Scientist: How does an antibody grip a largely helical surface where lysines and glutamates lie among greasy side chains? That is the problem on this stress responsive protein from Clostridia.

Target: MLKHIVLYKLNEEGLKNLDKIKNNFLSMRGKIDGLLSVECGADVLKSERSFDFALVCEFENLESFKAYKTHPVHLPVKEYMHTVVESSKSCDFIE

Starting antibody Fv: VH: EVQLVESGGNLVQPGGSLRLSCEVSGFTFDDFVESWVRQAPGQGLEWLSIIISEKRKNYAESVKDRFTISRPDSKNTLYLQMNSLRAEDTGTYFCARIEFELVTLRHVWGQGTTVTVSS VL: DIQMTQSPSSLSASVGDRVTITCQASQDIDIYLNWYQQKPGKAPKLLIYGAVALHTGVSSKFSGSGSGTHFTLTISSLQPEDIATYYCQQTYSFPYSFGGGTKVEIK

The two are predicted to dock like this:
């Protein structure tokens, strides 16, 4: 089981649209083979080291994760995120 | 269905100004970005400008400081203010709009408006 | 700025031929690449976004592939209605540059 974690720094437009970003990610649930869970949300601590928004997904395996990256359900969400993200960092690990 | 109609293309002398309009109609999504693309006669497409919000805009170097993209609050109209026009600004100007809703993406172009810069 | 090199600049093929057009980016653009079709005298039309995703209403005869710096558009069976100029565009970073275009004709 692979866990995919992304931390986003959002631009001004993204910060105004946190609920839309959340709903976009959650709408992928149940629509992509091998995507086992989608969790996400805006940061609540707002410390100096905090990011603005986090995505946490679980996949059956590395193959499912690779298929997800170009999946037609995921791509519109990825395209929108590209317009509202200043930077991101990710960590992908197997438990 | 979303439709875009450009207007304001005209013949103008070098150094002149024009304002192009792009009117958006039909059923639209709330999250979108809009852009201007031009095409000189017989040439390829050239990206000019994008507006993500009134505070987040970007321009091609060739038009920076001469062109201003805008979309006034709650308007269905996108504008391109073109100042200090040059002969190389001659072409067909297209507006384009990409909309986002959940897992849906829609991308629409207008049919274009022609600008001629000539003495 | 990211340079997009599109090849070939023109091609001529027979009805029913499989046609492949390529686009090369001067740096890694991930999958942020669009393909457009433009028929003479008309506005461009989005075919493919995110390198591989078919835009709604577009025929499945079109397909896209690639990531990073090398991308392809394939027309599975060329027909007269596919006579057009095809453009790639990177949407990774501003300015969102286009390739030079590929003019496709029927022999």
């Amino acid at each position: 089981m692979l866990k995919h974690i992304v931390l986003y720094k959002l631009n001004e437009e993204g910060l105004k649209n946190l609920d839309k970003i959340k709903n976009n990610f959650l709408s992928m649930r149940g629509k992509i083979d091998g995507l086992l869970s989608v969790e996400c949300g805006a940061d609540v601590l707002k410390s100096e080291r905090s990011f603005d928004f986090a995505l946490v997904c679980e996949f059956e395996n590395l193959e499912s994760f690779k298929a997800y990256k170009t999946h037609p359900v995921h791509l519109p969400v990825k395209e929108y995120m590209h317009t509202v993200v200043e930077s991101s960092k990710s960590c992908d690990f197997i438990e | 269905e979303v439709q875009l109609v450009e207007s304001g293309g005209n013949l103008v002398q070098p150094g002149g100004s024009l304002r192009l309009s792009c009117e958006v109609s039909g059923f639209t999504f709330d999250d979108f970005v809009e852009s201007w693309v031009r095409q000189a006669p017989g040439q390829g497409l050239e990206w000019l400008s994008i507006i993500i919000s009134e505070k987040r805009k970007n321009y091609a170097e060739s038009v920076k400081d001469r062109f201003t993209i805008s979309r006034p609050d709650s308007k269905n109209t996108l504008y391109l203010q073109m100042n200090s026009l040059r002969a190389e600004d001659t072409g067909t100007y297209f507006c384009a709009r990409i909309e986002f809703e959940l897992v849906t993406l829609r991308h629409v172009w207008g049919q274009g408006t022609t600008v001629t810069v000539s003495s | 700025d990211i340079q997009m090199t599109q090849s070939p600049s023109s091609l001529s093929a027979s009805v029913g031929d499989r046609v492949t057009i390529t686009c090369q980016a001067s740096q890694d653009i991930d999958i942020y690449l669009n393909w457009y079709q433009q028929k003479p005298g008309k506005a461009p039309k989005l075919l493919i976004y995110g390198a591989v995703a078919l835009h709604t209403g577009v025929s499945s005869k079109f397909s896209g592939s690639g990531s990073g710096t090398h991308f392809t558009l394939t027309i599975s069976s060329l027909q007269p209605e596919d006579i057009a100029t095809y453009y790639c565009q990177q949407t990774y970073s501003f300015p969102y540059s286009f390739g030079g275009g590929t003019k496709v004709e029927i022999k």

Colleague: Every structure and outcome here is a prediction, with no laboratory measurement behind it. Numbering runs sequentially along each chain. Antibody residues carry a heavy-chain or light-chain label, and unlabelled residues are the target's.

Scientist: What about heavy-chain L102D + light-chain Y92K? The leucine packs against N23 and S27, its backbone hydrogen-bonding to N24. The tyrosine's backbone bonds to H82.

Colleague: The modelled interaction gets much weaker, with no reliable binding position. Both swaps add charge, which may be costly to bury.

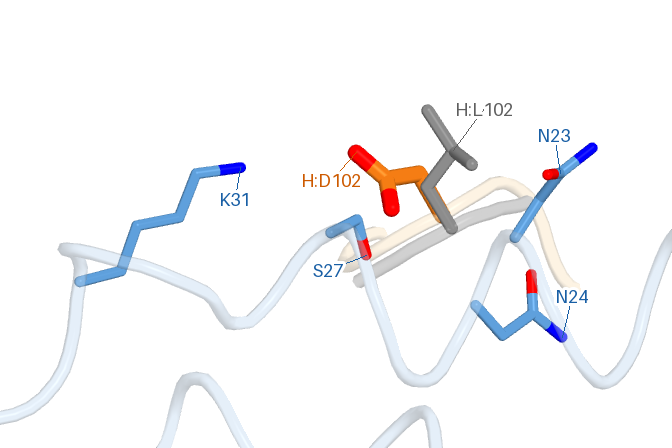
Heavy-chain L102D overlaid on the earlier pose near N23, N24 and S27, with the old side chain gray, the new orange and target residues blue. Here and below, any dashes link polar atoms that lie close in one sampled model; the text goes by what most predictions agree on, which may be fewer bonds.

Scientist: And heavy-chain L105M + light-chain Y32F + light-chain Y49R? In order, the originals touch P76 and E79; K78 and H82; and L75, P76 and E79.

Colleague: That is a far poorer predicted binder, its placement uncertain. Arginine may suit the greasy L75 and P76 badly, though no swap is isolated.

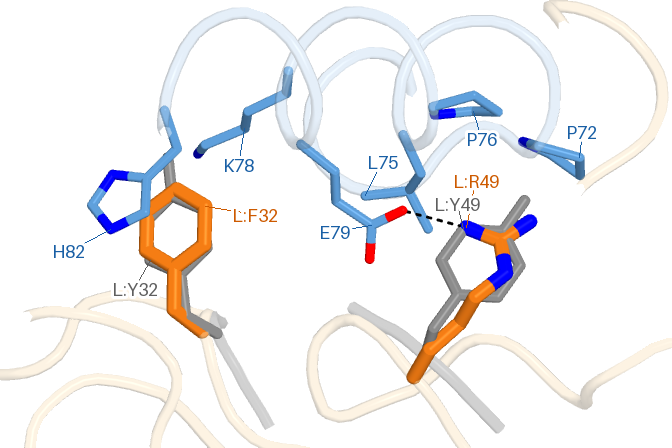
Light-chain Y49R + Y32F near L75, P76, K78, E79 and H82.

Scientist: Heavy-chain R56H + light-chain V52L? The arginine touches N11 and bonds to T83's backbone, while the valine meets T70.

Colleague: The pair is predicted to be very damaging. Without a dependable pose, the cause stays open.

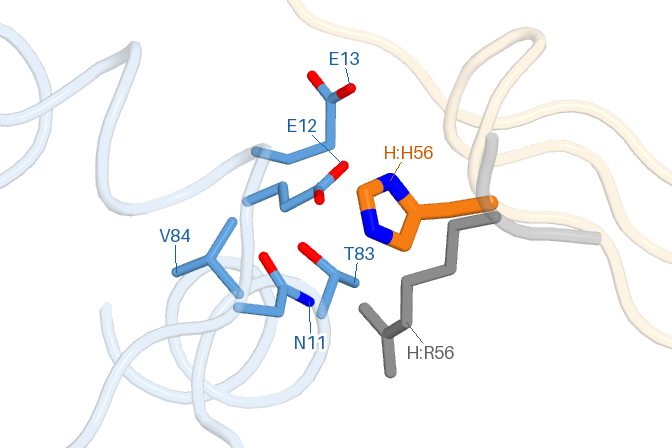
Heavy-chain R56H near N11, E13 and T83.

Scientist: Take heavy-chain V33T + T104K + L105Q. The valine rests on T83, the threonine grazes P76, and the leucine covers P76 and E79.

Colleague: They are predicted to be severely harmful, leaving no settled arrangement. Increased polarity at these packing sites is a plausible cause.

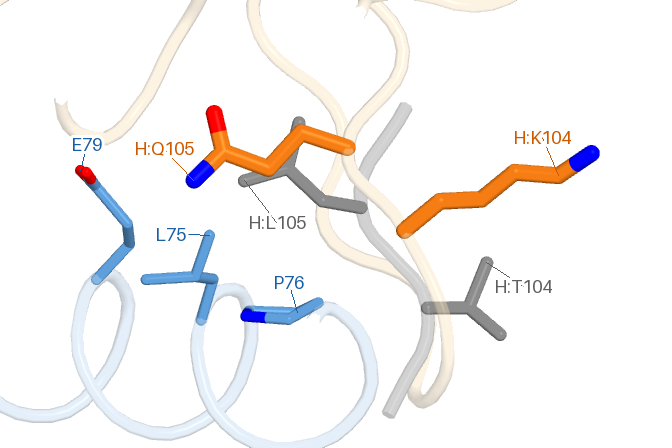
Heavy-chain L105Q + T104K near L75, P76 and E79.

Scientist: Heavy-chain R56G + light-chain Y49P? That replaces the arginine by N11 and T83, and the ring over L75, P76 and E79.

Colleague: The modelled interaction becomes far weaker and the docking unreliable. Proline probably cannot cover the same surface, and both swaps could disturb the backbone.

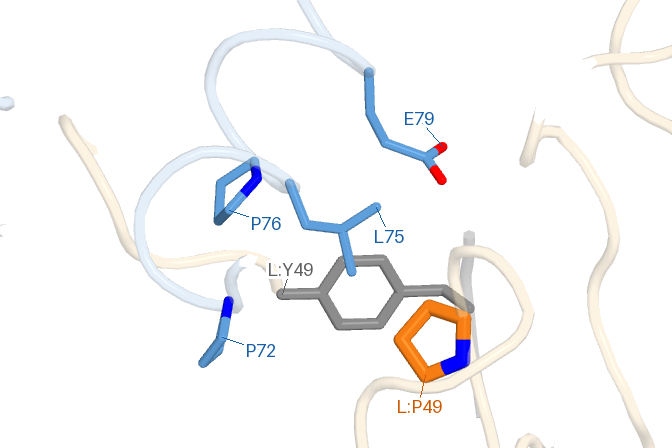
Light-chain Y49P near L75, P76 and E79.

Scientist: How does heavy-chain D30E + heavy-chain F100V + light-chain Y49K fare? The aspartate brushes K20, the phenylalanine packs against E79, Y80 and T83, and the tyrosine spans L75, P76 and E79.

Colleague: It is a much poorer predicted binder, with no trustworthy pose. Losing both aromatic rings may strip away too much packing.

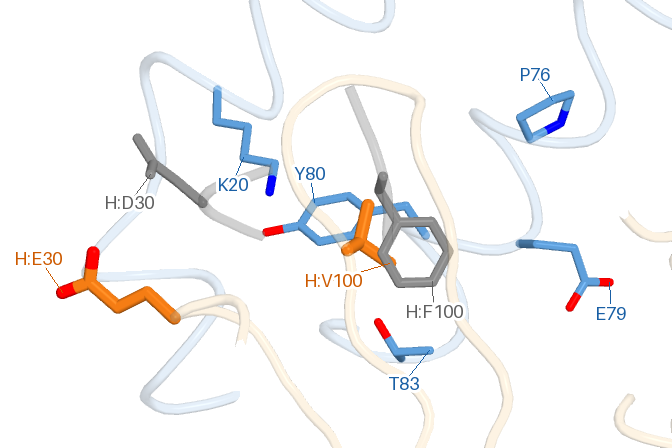
Heavy-chain F100V + D30E near K20, E79, Y80 and T83.

Scientist: Heavy-chain V103N + light-chain T91K? The valine touches S27 and V73, and the threonine's backbone bonds to H82.

Colleague: The pair is predicted to be tolerated, without gain, so it is not kept. Asparagine still meets V73 and hydrogen-bonds to S27, while lysine preserves the backbone bond. The new bonding may offset packing lost elsewhere, including heavy-chain F100 against T83.

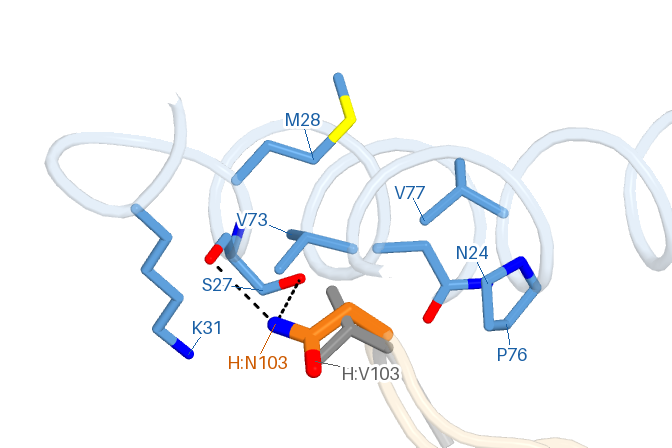
Heavy-chain V103N near S27, M28 and V73.

Scientist: Consider heavy-chain L105R + light-chain Y32G. The leucine lies against P76 and E79, the tyrosine against K78 and H82.

Colleague: The modelled interaction gets far weaker, and no clear pose emerges. Arginine could in principle pair with E79, but that may not repay losing leucine's fit and an entire ring.

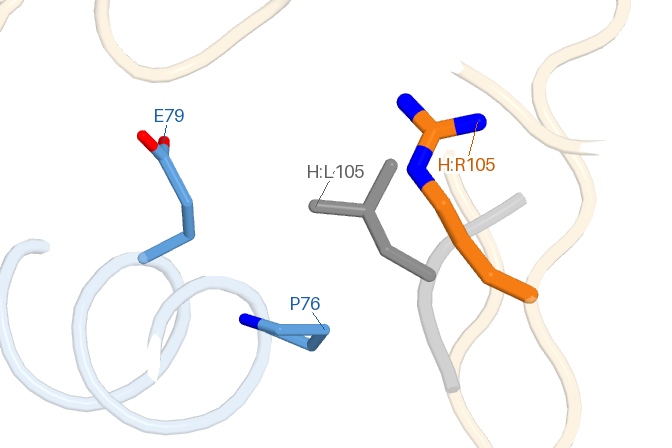
Heavy-chain L105R overlaid on the earlier pose near P76 and E79.

Scientist: Heavy-chain L102N + light-chain T91V? The leucine contacts N23, N24 and S27, and the threonine has that backbone bond to H82.

Colleague: This is predicted to be highly damaging, with placement again doubtful. Leucine's nonpolar bulk may matter even among polar neighbours, though the valine could also be responsible.

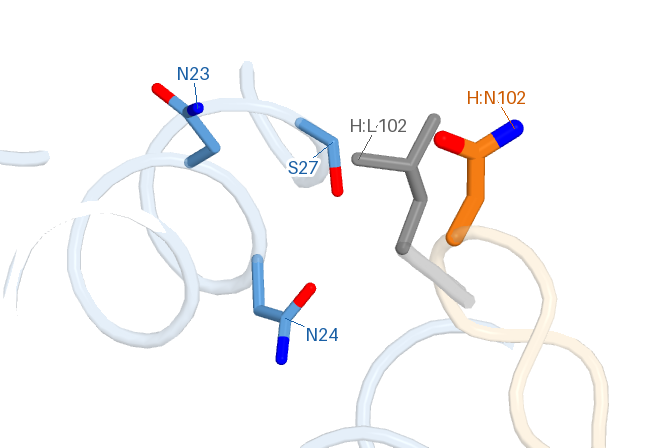
Heavy-chain L102N overlaid on the earlier pose near N23, N24 and S27.

Scientist: Heavy-chain D31N + T104I? The aspartate touches Y80 and forms a salt bridge with K20. The threonine only skims P76.

Colleague: The modelled interaction gets much stronger, making this the best design so far, and both swaps carry forward. Asparagine hydrogen-bonds to N17 and Y80, while isoleucine still only skims P76. Heavy-chain E101 now pairs with K20, and heavy-chain R56 trades its T83 bond for a salt bridge with E86. An amide, able to donate and accept hydrogen bonds, may fit better, but the swaps share the credit.

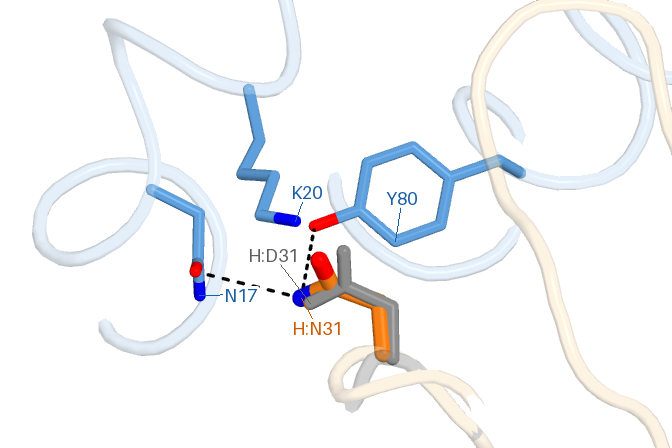
Heavy-chain D31N near N17, K20 and Y80.

Scientist: From there, heavy-chain E34S + heavy-chain R56N + light-chain P95R? Only the original arginine has steady target contacts, with N11 and E86.

Colleague: It is a better predicted binder, and all three swaps stay. Asparagine just brushes N11, and the other two make no lasting contact. Light-chain F94 now packs against H82 and T83, perhaps because its loop shifts. The arginine's salt bridge appears dispensable here.

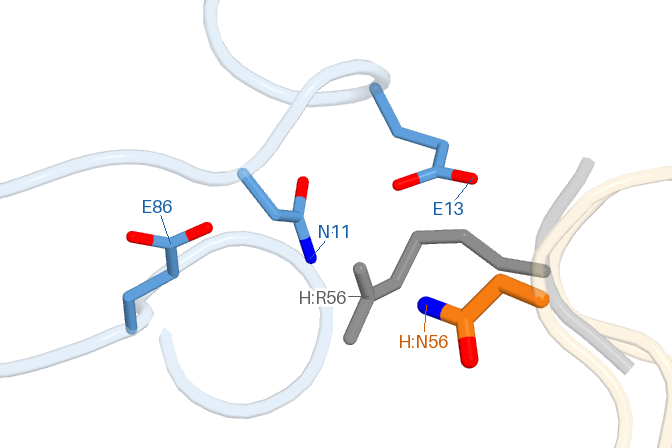
Heavy-chain R56N near N11, E13 and E86.

Scientist: Heavy-chain N31L + F100M? The asparagine bonds to N17 and Y80 and touches K20. The phenylalanine packs against E79, Y80 and T83, with a backbone bond to K20.

Colleague: These are predicted to be harmful and are dropped. Leucine touches the same neighbours without hydrogen bonds, and methionine retains only Y80. K20 switches from heavy-chain E101 to heavy-chain D30. The lost hydrogen bonds or the narrower packing could explain the decline.

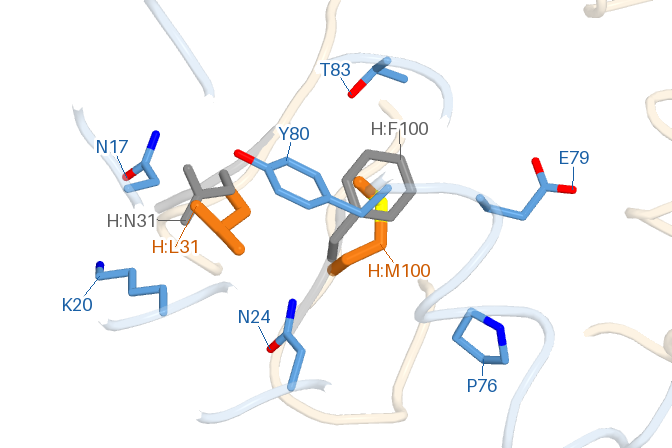
Heavy-chain N31L + F100M near N17, K20, E79, Y80 and T83.

Scientist: What of heavy-chain F100T + L102S? That changes the ring against E79, Y80 and T83, and the leucine against N23 and S27.

Colleague: Against the best design so far, it is a much poorer predicted binder. Threonine scarcely reaches P76 and Y80. Serine keeps the backbone bond to N24 and hydrogen-bonds to S27, which apparently cannot make up for the missing bulk.

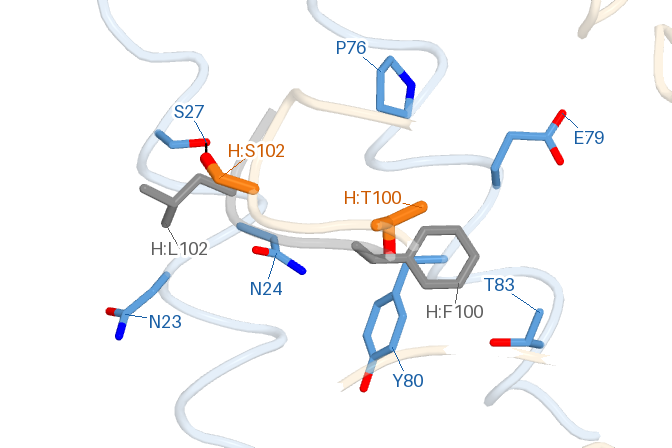
Heavy-chain L102S + F100T near N23, N24, S27, Y80 and T83.

Scientist: Heavy-chain I98T + E101Y? The isoleucine has no steady target contact, and the glutamate pairs with K20.

Colleague: The pair is predicted to be advantageous and joins the best design so far. Threonine stays off the target, and tyrosine grazes N24. Heavy-chain D30 takes over K20 and light-chain Y32 gains E79, while heavy-chain N31 loses its K20 contact and Y80 hydrogen bond. These exchanges don't clearly explain the gain.

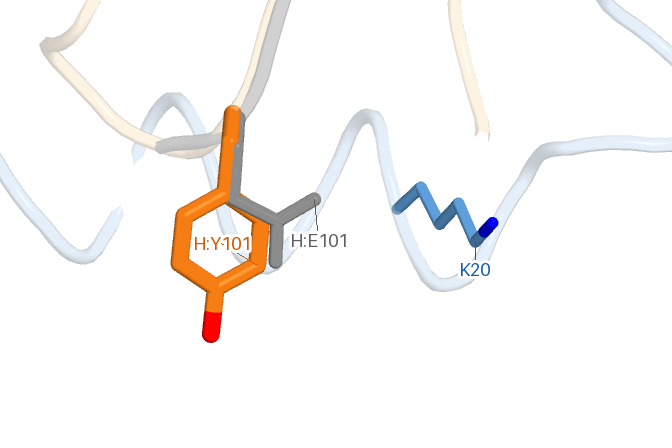
Heavy-chain E101Y near K20.

Scientist: Light-chain I31V + T91K? The isoleucine rests on K78, and the threonine's backbone bonds to H82.

Colleague: They are predicted to be harmless but no improvement, so neither stays. Valine still reaches K78, while lysine only brushes H82. Light-chain Y92 gains packing on H82, perhaps balancing some lost at E79 and T83.

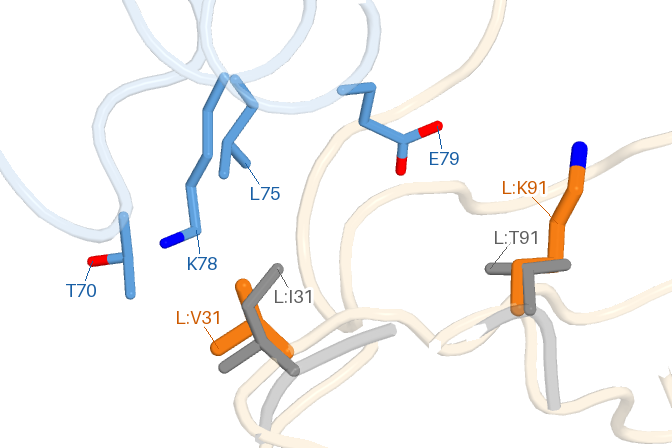
Light-chain I31V + T91K near L75, K78 and E79.

Scientist: Heavy-chain V103G + light-chain Y49E? The valine now touches S27, M28 and V73, and the tyrosine covers L75, P76 and E79.

Colleague: The modelled interaction gets much weaker, with no credible pose. Glycine likely leaves a gap, and glutamate may repel E79.

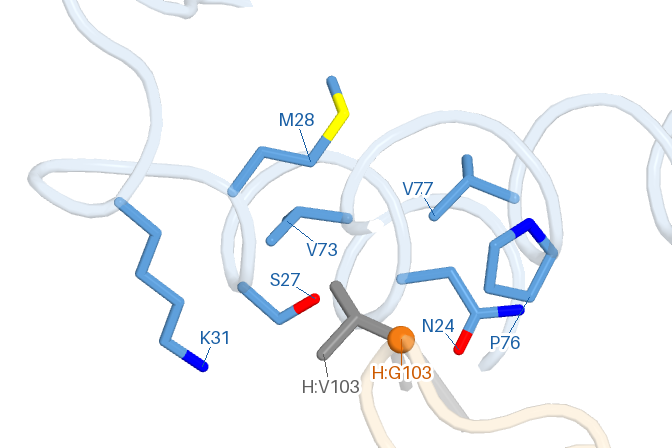
Heavy-chain V103G near S27, M28 and V73.

Scientist: Which design comes out best overall?

Colleague: The one with heavy-chain D31N + E34S + R56N + I98T + E101Y + T104I and light-chain P95R. It is a far better predicted binder than the start, with a confidently modelled interface.

Final design: VH: EVQLVESGGNLVQPGGSLRLSCEVSGFTFDNFVSSWVRQAPGQGLEWLSIIISEKNKNYAESVKDRFTISRPDSKNTLYLQMNSLRAEDTGTYFCARTEFYLVILRHVWGQGTTVTVSS VL: DIQMTQSPSSLSASVGDRVTITCQASQDIDIYLNWYQQKPGKAPKLLIYGAVALHTGVSSKFSGSGSGTHFTLTISSLQPEDIATYYCQQTYSFRYSFGGGTKVEIK

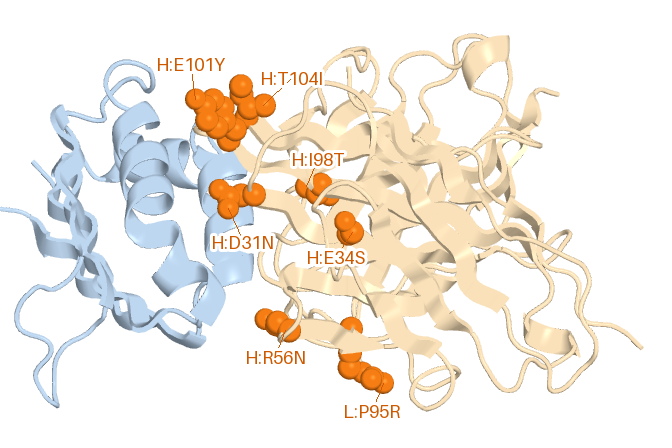
The final complex, target pale blue and antibody pale orange, with changed side chains as orange spheres.

Scientist: So what does this target want?

Colleague: The predictions favor broad packing along the target's L75 to T83 stretch, from aromatic heavy-chain F100 and light-chain Y32, Y49 and F94, plus nonpolar heavy-chain V33 and L105. Near S27, they favor leucine at heavy-chain 102, and valine or asparagine at heavy-chain 103.

Polar contacts complete the interface. Heavy-chain N31 bonds to N17, and the light-chain T91 and Y92 backbones bond to H82. Salt bridges join heavy-chain D30 to K20, heavy-chain K55 to E12, and light-chain D30 to K78.

The predictions argue against shrinking the central packing residues or making them charged. Every variant replacing heavy-chain F100, L102 or L105, or light-chain Y32 or Y49, is a poorer predicted binder, although each includes other swaps, so the individual blame remains an inference.